A tryptophan, the only one in the target sequence, lay among the strands and loops that formed the binding site on a DM13 domain-containing protein from Psychrosphaera. A 63-residue minibinder was varied against this site in steps, each made from and compared with the best design so far, called the parent. All structures and outcomes were computed rather than measured, and real binding may differ.

Target sequence: MNLKSFSIFMLISLISACSDGMSDSEDKISEASEDMTTEEVQLRECASSHAMVGQTGELSTLSHSVSGTATIVDDCTIEITNFNYDGGGLIVQVYAGVDENYHPPAGFAISENIFGTRFVNQTYTVQLPTDKTLDDLNGISIWCSDVGVSFGDSLFN

Starting binder sequence: PEEYGGYFYFEGEKVDLRNFDSPEELRRYFLERAPDLSAYKLEYRLEYFRNYLERKRRAAAAQ

Step 1 introduced Y44E in the binder's second helix, a substitution predicted to be detrimental to binding. The tyrosine had formed a hydrogen bond with target H64 and rested against G89, V147 and F151. The variant could not be placed reliably on the target, so its contacts were unknown. In this background, a small charged side chain may have been poor compensation for the ring.

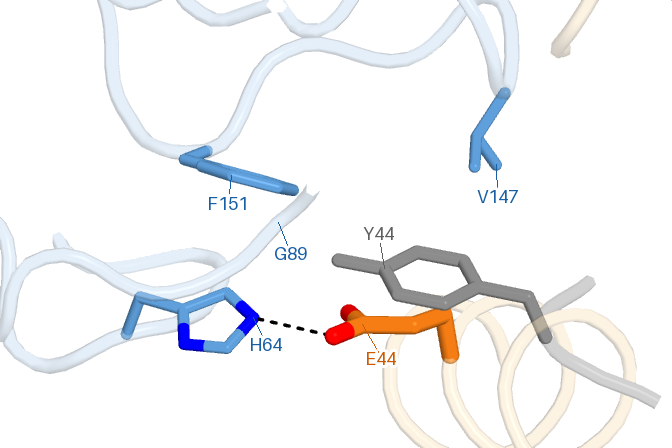
Binder Y44E, with the old side chain in gray, the new one in orange, and target H64, G89, V147 and F151 in blue. These views use one predicted model apiece and draw its polar contacts as dashes; the text follows the consensus of the predictions, so the two can differ.

In step 2, the binder bearing E3K in its N-terminal loop was predicted to form a tighter complex than the parent. The glutamate had made no lasting contact, whereas the lysine formed salt bridges with target E100 and D153 and lay against S60 and L62. Reversing the charge probably replaced repulsion from this acidic patch with attraction. Although binder Y48 lost its packing against target S63 and S150, the variant became the parent.

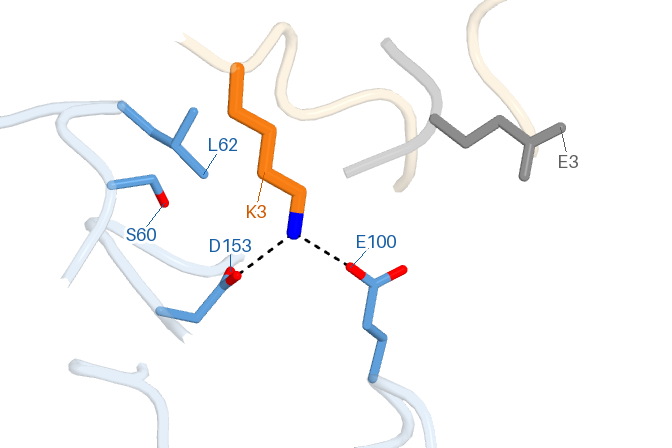
Binder E3K with target S60, L62, E100 and D153, the old binder superimposed on the new pose.

Step 3 applied Y44E to the new parent, and modelled affinity turned out much lower. The glutamate kept the hydrogen bond to target H64 and the contact with V147, but did not reach G89 or F151. Binder K3 also lost its salt bridges and its contact with target S60, suggesting a disturbance that extended beyond the helix.

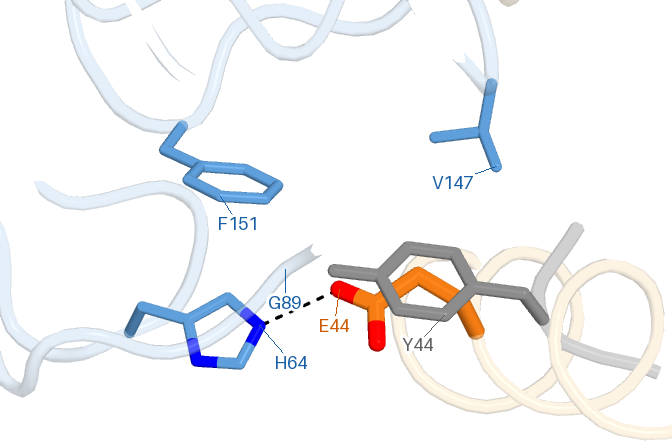
Binder Y44E with target H64, G89, V147 and F151.

Step 4 made Y9F in the binder's first strand, which was computed to be detrimental to binding. Phenylalanine preserved the packing against target H103 and W143 and the backbone-to-backbone hydrogen bond with G148. Lacking a hydroxyl, it touched target N101 without hydrogen bonding to it, which plausibly accounted for the decline.

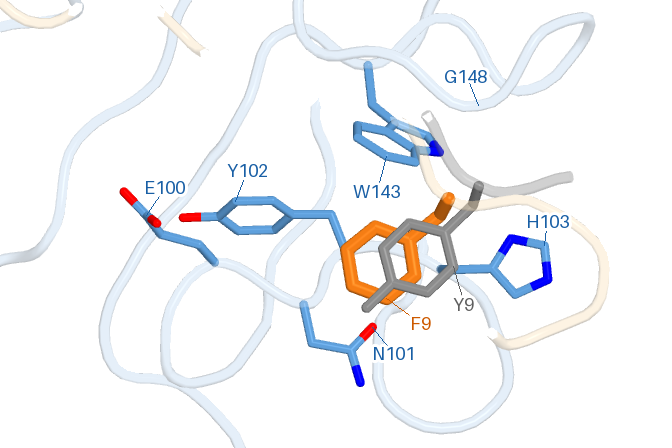
Binder Y9F with target N101, H103, W143 and G148.

With R45S in the second helix, the step 5 complex was expected to be far looser than the parent's. The arginine had lain along target V147 and donated a hydrogen bond to its backbone. Serine was probably too short to do either, although the variant yielded no dependable bound structure in which to check this.

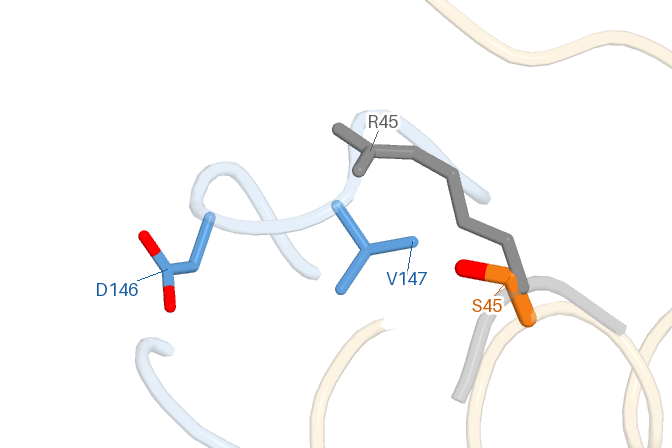
Binder R45S with target D146 and V147.

Step 6 combined P1Y at the N-terminus with R45K and R55I in the second helix, and predicted affinity fell sharply. In the parent, the proline touched target E58 and S60, while binder R45 and R55 hydrogen bonded to the target backbone at V147 and L62, respectively. Lysine offers fewer hydrogen-bond donors than arginine, and an isoleucine side chain offers none. The variant's placement was uncertain, however, and no single substitution could be blamed.

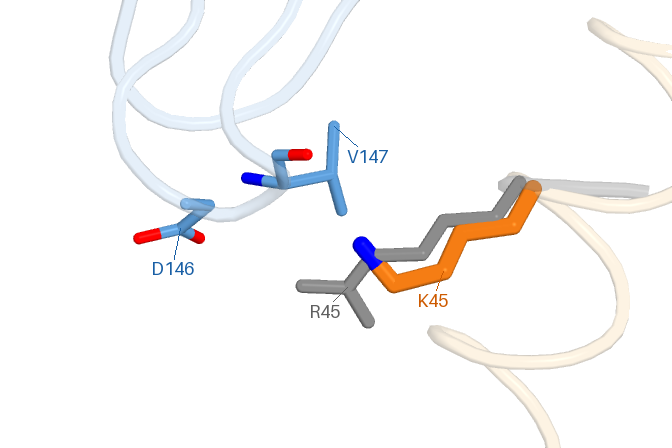
Binder R45K with target D146 and V147, the variant superimposed on the parent's pose.

Step 7 joined the loop substitutions Y4I and L37I with Y44E, and together they were predicted to benefit binding. Binder position 4 only grazed target L62 before and after, and position 37 had no persistent target contact in either form. The new glutamate hydrogen bonded to target H64 and packed against H64 and V147. Binder Y40 gained packing and a backbone hydrogen bond at target G89. Meanwhile, binder Y7 left target W143, and binder R45 and Y48 lost their hydrogen bonds to the target backbone.

Because Y44E alone had fared much worse on the same parent, one or both isoleucines evidently changed how it was accommodated, though their contacts did not show how. All three substitutions were carried forward alongside E3K.

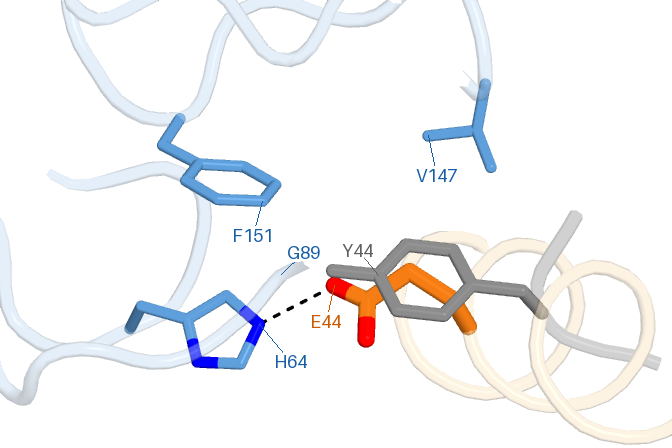
Binder Y44E beside target H64, G89, V147 and F151.

In step 8, the binder bearing R55A was modelled to form a much looser complex. The arginine, late in the second helix, had packed against target L62 and hydrogen bonded to its backbone. No reliable binding arrangement emerged with alanine, consistent with a long polar side chain being needed to tether this end of the helix.

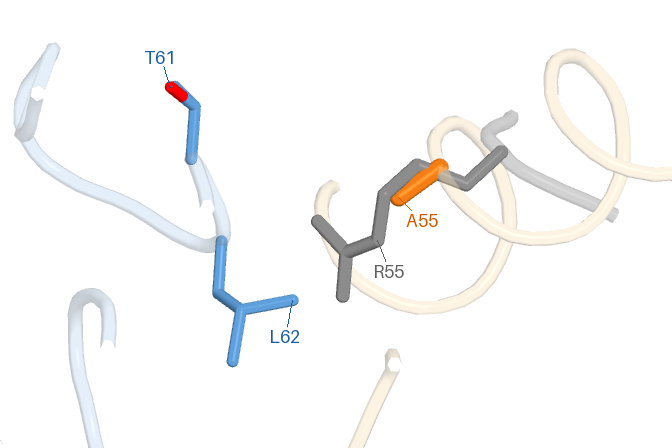
Binder R55A with target T61 and L62.

Following K3N, E44F and R45F in step 9, computed affinity was far lower. The asparagine hydrogen bonded to target S60 and D153 but, being neutral, could not keep the lysine's salt bridges. Both phenylalanines lay against target V147 and V149, and binder F44 also reached target F151, but the hydrogen bond to H64 disappeared. Among other shifts, binder Y40 lost its hold on target G89, while binder Y48 regained its bond to the backbone of target S150. Added hydrophobic contact apparently did not repay the lost polar interactions, though the individual effects were not separated.

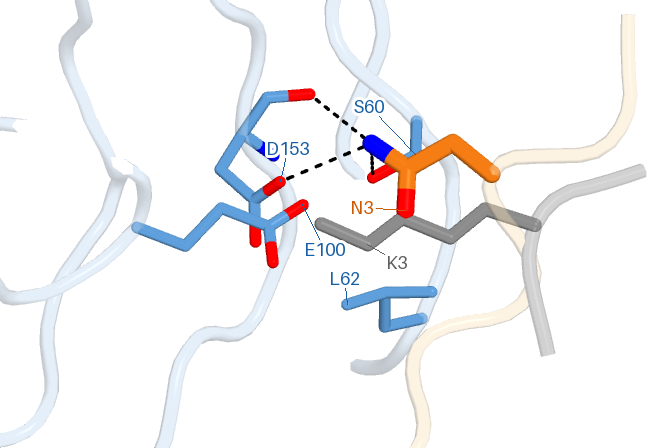
Binder K3N with target S60, L62, E100 and D153.

Step 10 placed F8V in the first strand, with a predicted effect on binding that was about neutral. Valine packed against target V149 as phenylalanine had, suggesting that this contact did not require an aromatic ring. Binder R45 gained hydrogen bonds to the backbone of target D146 and V147 without a clear net benefit, and the parent was retained.

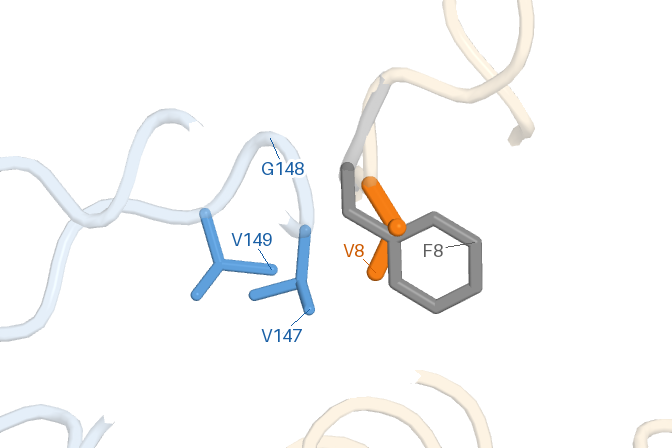
Binder F8V with target V147, G148 and V149.

The step 11 complex, carrying E44H, was predicted to be far looser than the parent's. The glutamate had hydrogen bonded to target H64 and touched V147, whereas the histidine variant could not be positioned with confidence. A bulkier, mostly neutral ring may have been a poorer partner for the target histidine than a flexible carboxylate.

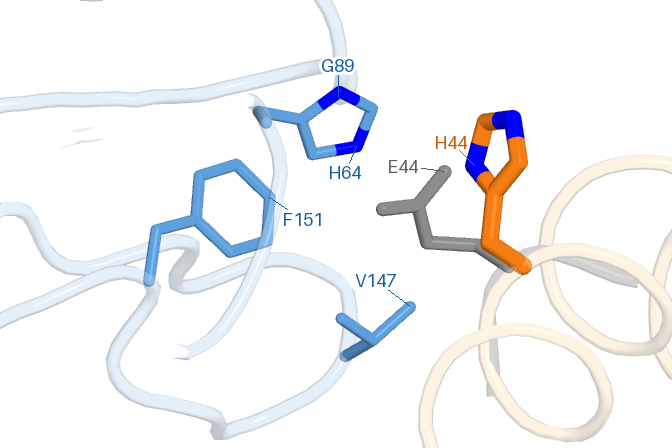
Binder E44H with target H64, G89, V147 and F151, the variant superimposed on the parent's pose.

Step 12 introduced K41Y in the second helix, and expected affinity dropped steeply. The lysine had rested against target D146 and V147, placing a positive charge near an acidic side chain. A rigid aromatic ring may have fitted this space poorly, but the variant's bound structure was too uncertain to confirm it.

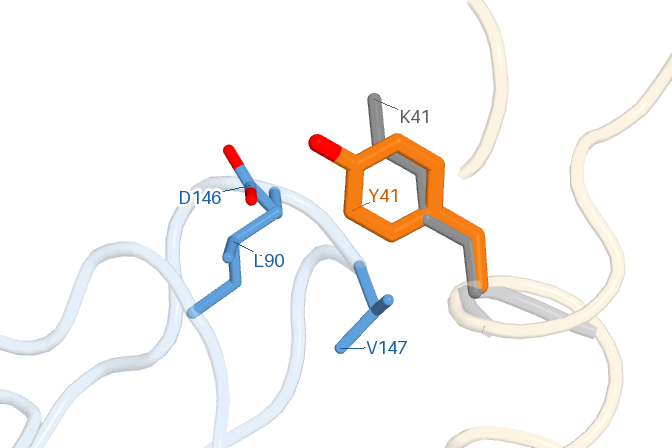
Binder K41Y with target L90, D146 and V147, the variant superimposed on the parent's pose.

In step 13, Y48Q in the same helix was computed to be strongly detrimental to binding. Glutamine kept the tyrosine's contact with target V149 and added a hydrogen bond to S63, so the contacts alone did not explain the loss. The broad ring may have shielded the hydrophobic valine better than a narrow polar side chain could.

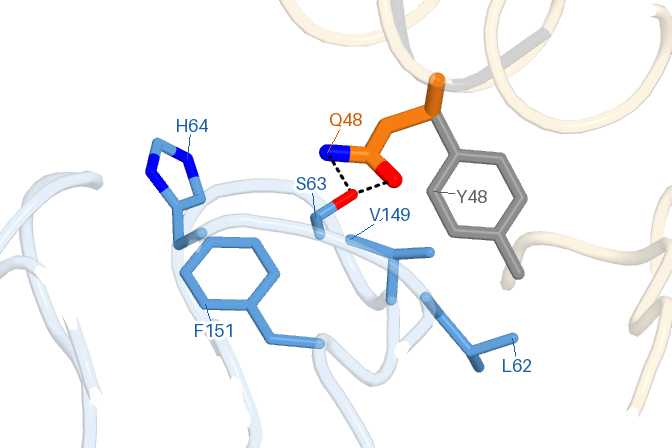
Binder Y48Q with target L62, S63, H64, V149 and F151, the old binder superimposed on the new pose.

Step 14 made F8L, and the resulting complex was predicted to be tighter than the parent's. Leucine maintained the packing against target V149, and binder R45 gained hydrogen bonds to the backbone of target D146 and V147. The same bonds had appeared with valine, so they were unlikely to be the whole explanation. Leucine, longer than valine and more flexible than phenylalanine, perhaps fitted the surface more closely. This variant became the parent.

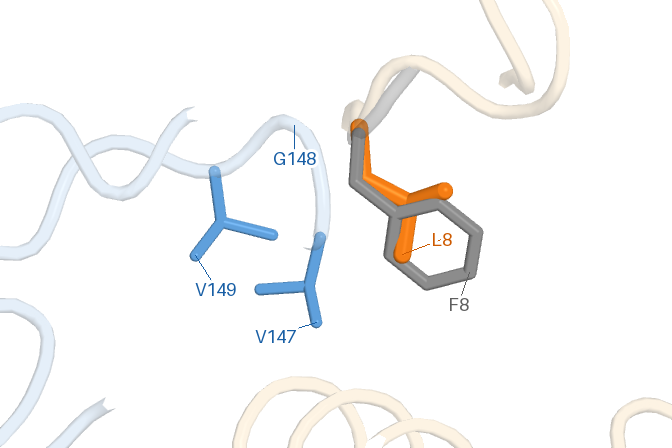
Binder F8L with target V147, G148 and V149.

Modelled affinity following K41I in step 15 was essentially unchanged. The lysine had contacted target L90, D146 and V147, whereas isoleucine touched only L90. Binder Y9 also lost its hydrogen bond to target N101, and binder E44 and R45 lost some packing. A favorable aliphatic contact with the target leucine may have offset these losses. A charge at binder position 41 thus appeared dispensable, but the substitution was not kept.

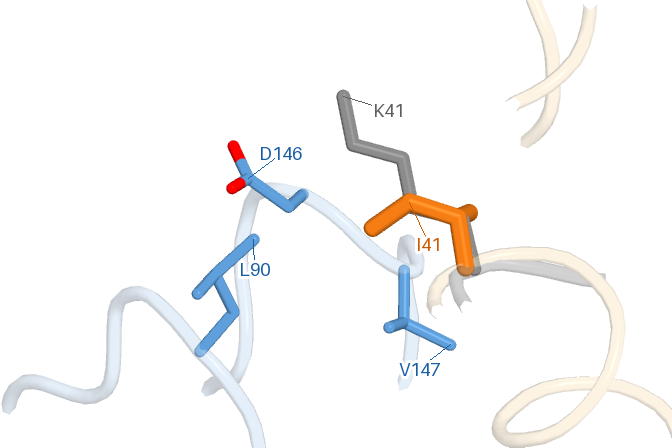
Binder K41I with target L90, D146 and V147.

Step 16 reversed a charge with E44K, which was predicted to be highly detrimental to binding. Lysine still touched target V147 but lost the glutamate's hydrogen bond and packing with H64. Binder K41 also lost contact with target L90 and D146, and binder Y9 no longer packed against target G148. A positive charge was probably ill suited to a position beside the target histidine and close to binder K41 and R45.

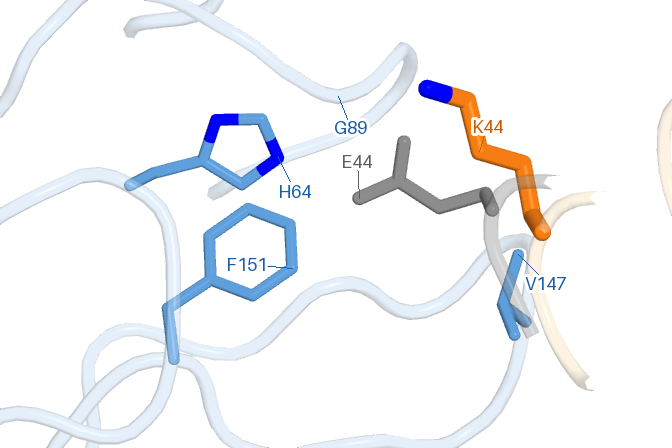
Binder E44K with target H64, G89, V147 and F151.

In step 17, the binder bearing R55Q was expected to form a looser complex. Glutamine only brushed target T61 and L62, giving up the arginine's packing and backbone hydrogen bond at L62. Binder Y48 gained contact with target S63 and a bond to the backbone of S150, apparently without making up the difference. As with alanine, insufficient reach was a plausible cause.

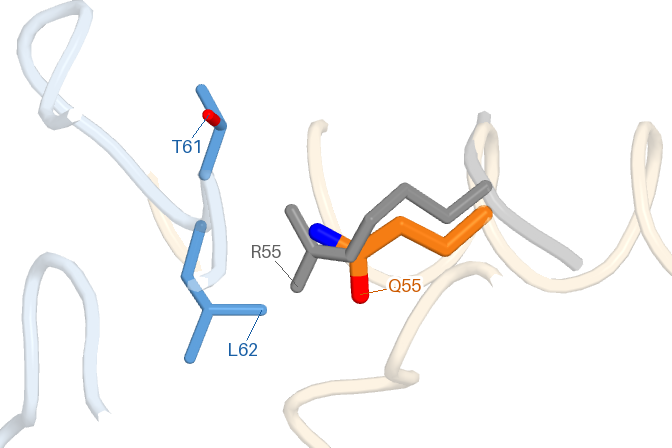
Binder R55Q with target T61 and L62.

The best design overall came from step 14 and carried E3K, Y4I, F8L, L37I and Y44E. It was predicted to bind far better than the starting design, and its interface was modelled with confidence.

Final binder sequence: PEKIGGYLYFEGEKVDLRNFDSPEELRRYFLERAPDISAYKLEERLEYFRNYLERKRRAAAAQ

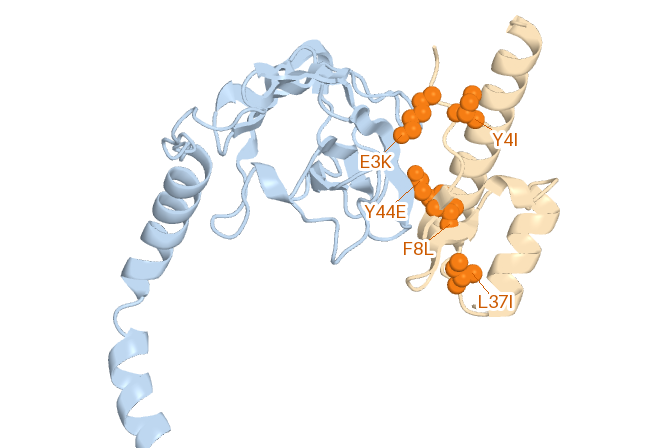
The whole final complex, with the target in pale blue, the binder in pale orange, and side chains that differ from the start as orange spheres.

Taken together, the predictions favored a binder that engaged this target through its N-terminal loop, first strand and second helix. In the loop, they favored lysine at position 3, facing target E100 and D153. In the strand, they favored leucine at position 8 against target V149, and tyrosine at position 9, whose ring met target H103 and W143, whose hydroxyl reached N101, and whose backbone paired with G148.

Along the helix, the predictions favored arginines at positions 45 and 55 to reach the target backbone, and tyrosine at position 48 over target V149. Binder Y40 and N51, which were never varied, added hydrogen bonds to target G89 and S63, respectively. Binder position 41 accepted lysine or isoleucine. Position 44 was best served by a hydrogen-bond partner for target H64, either tyrosine or glutamate, the latter favored only when accompanied by Y4I and L37I. The predictions argued against shortening either arginine, removing the hydroxyl at position 9, trading the ring at position 48 for glutamine, or placing tyrosine at position 41 or histidine or lysine at position 44.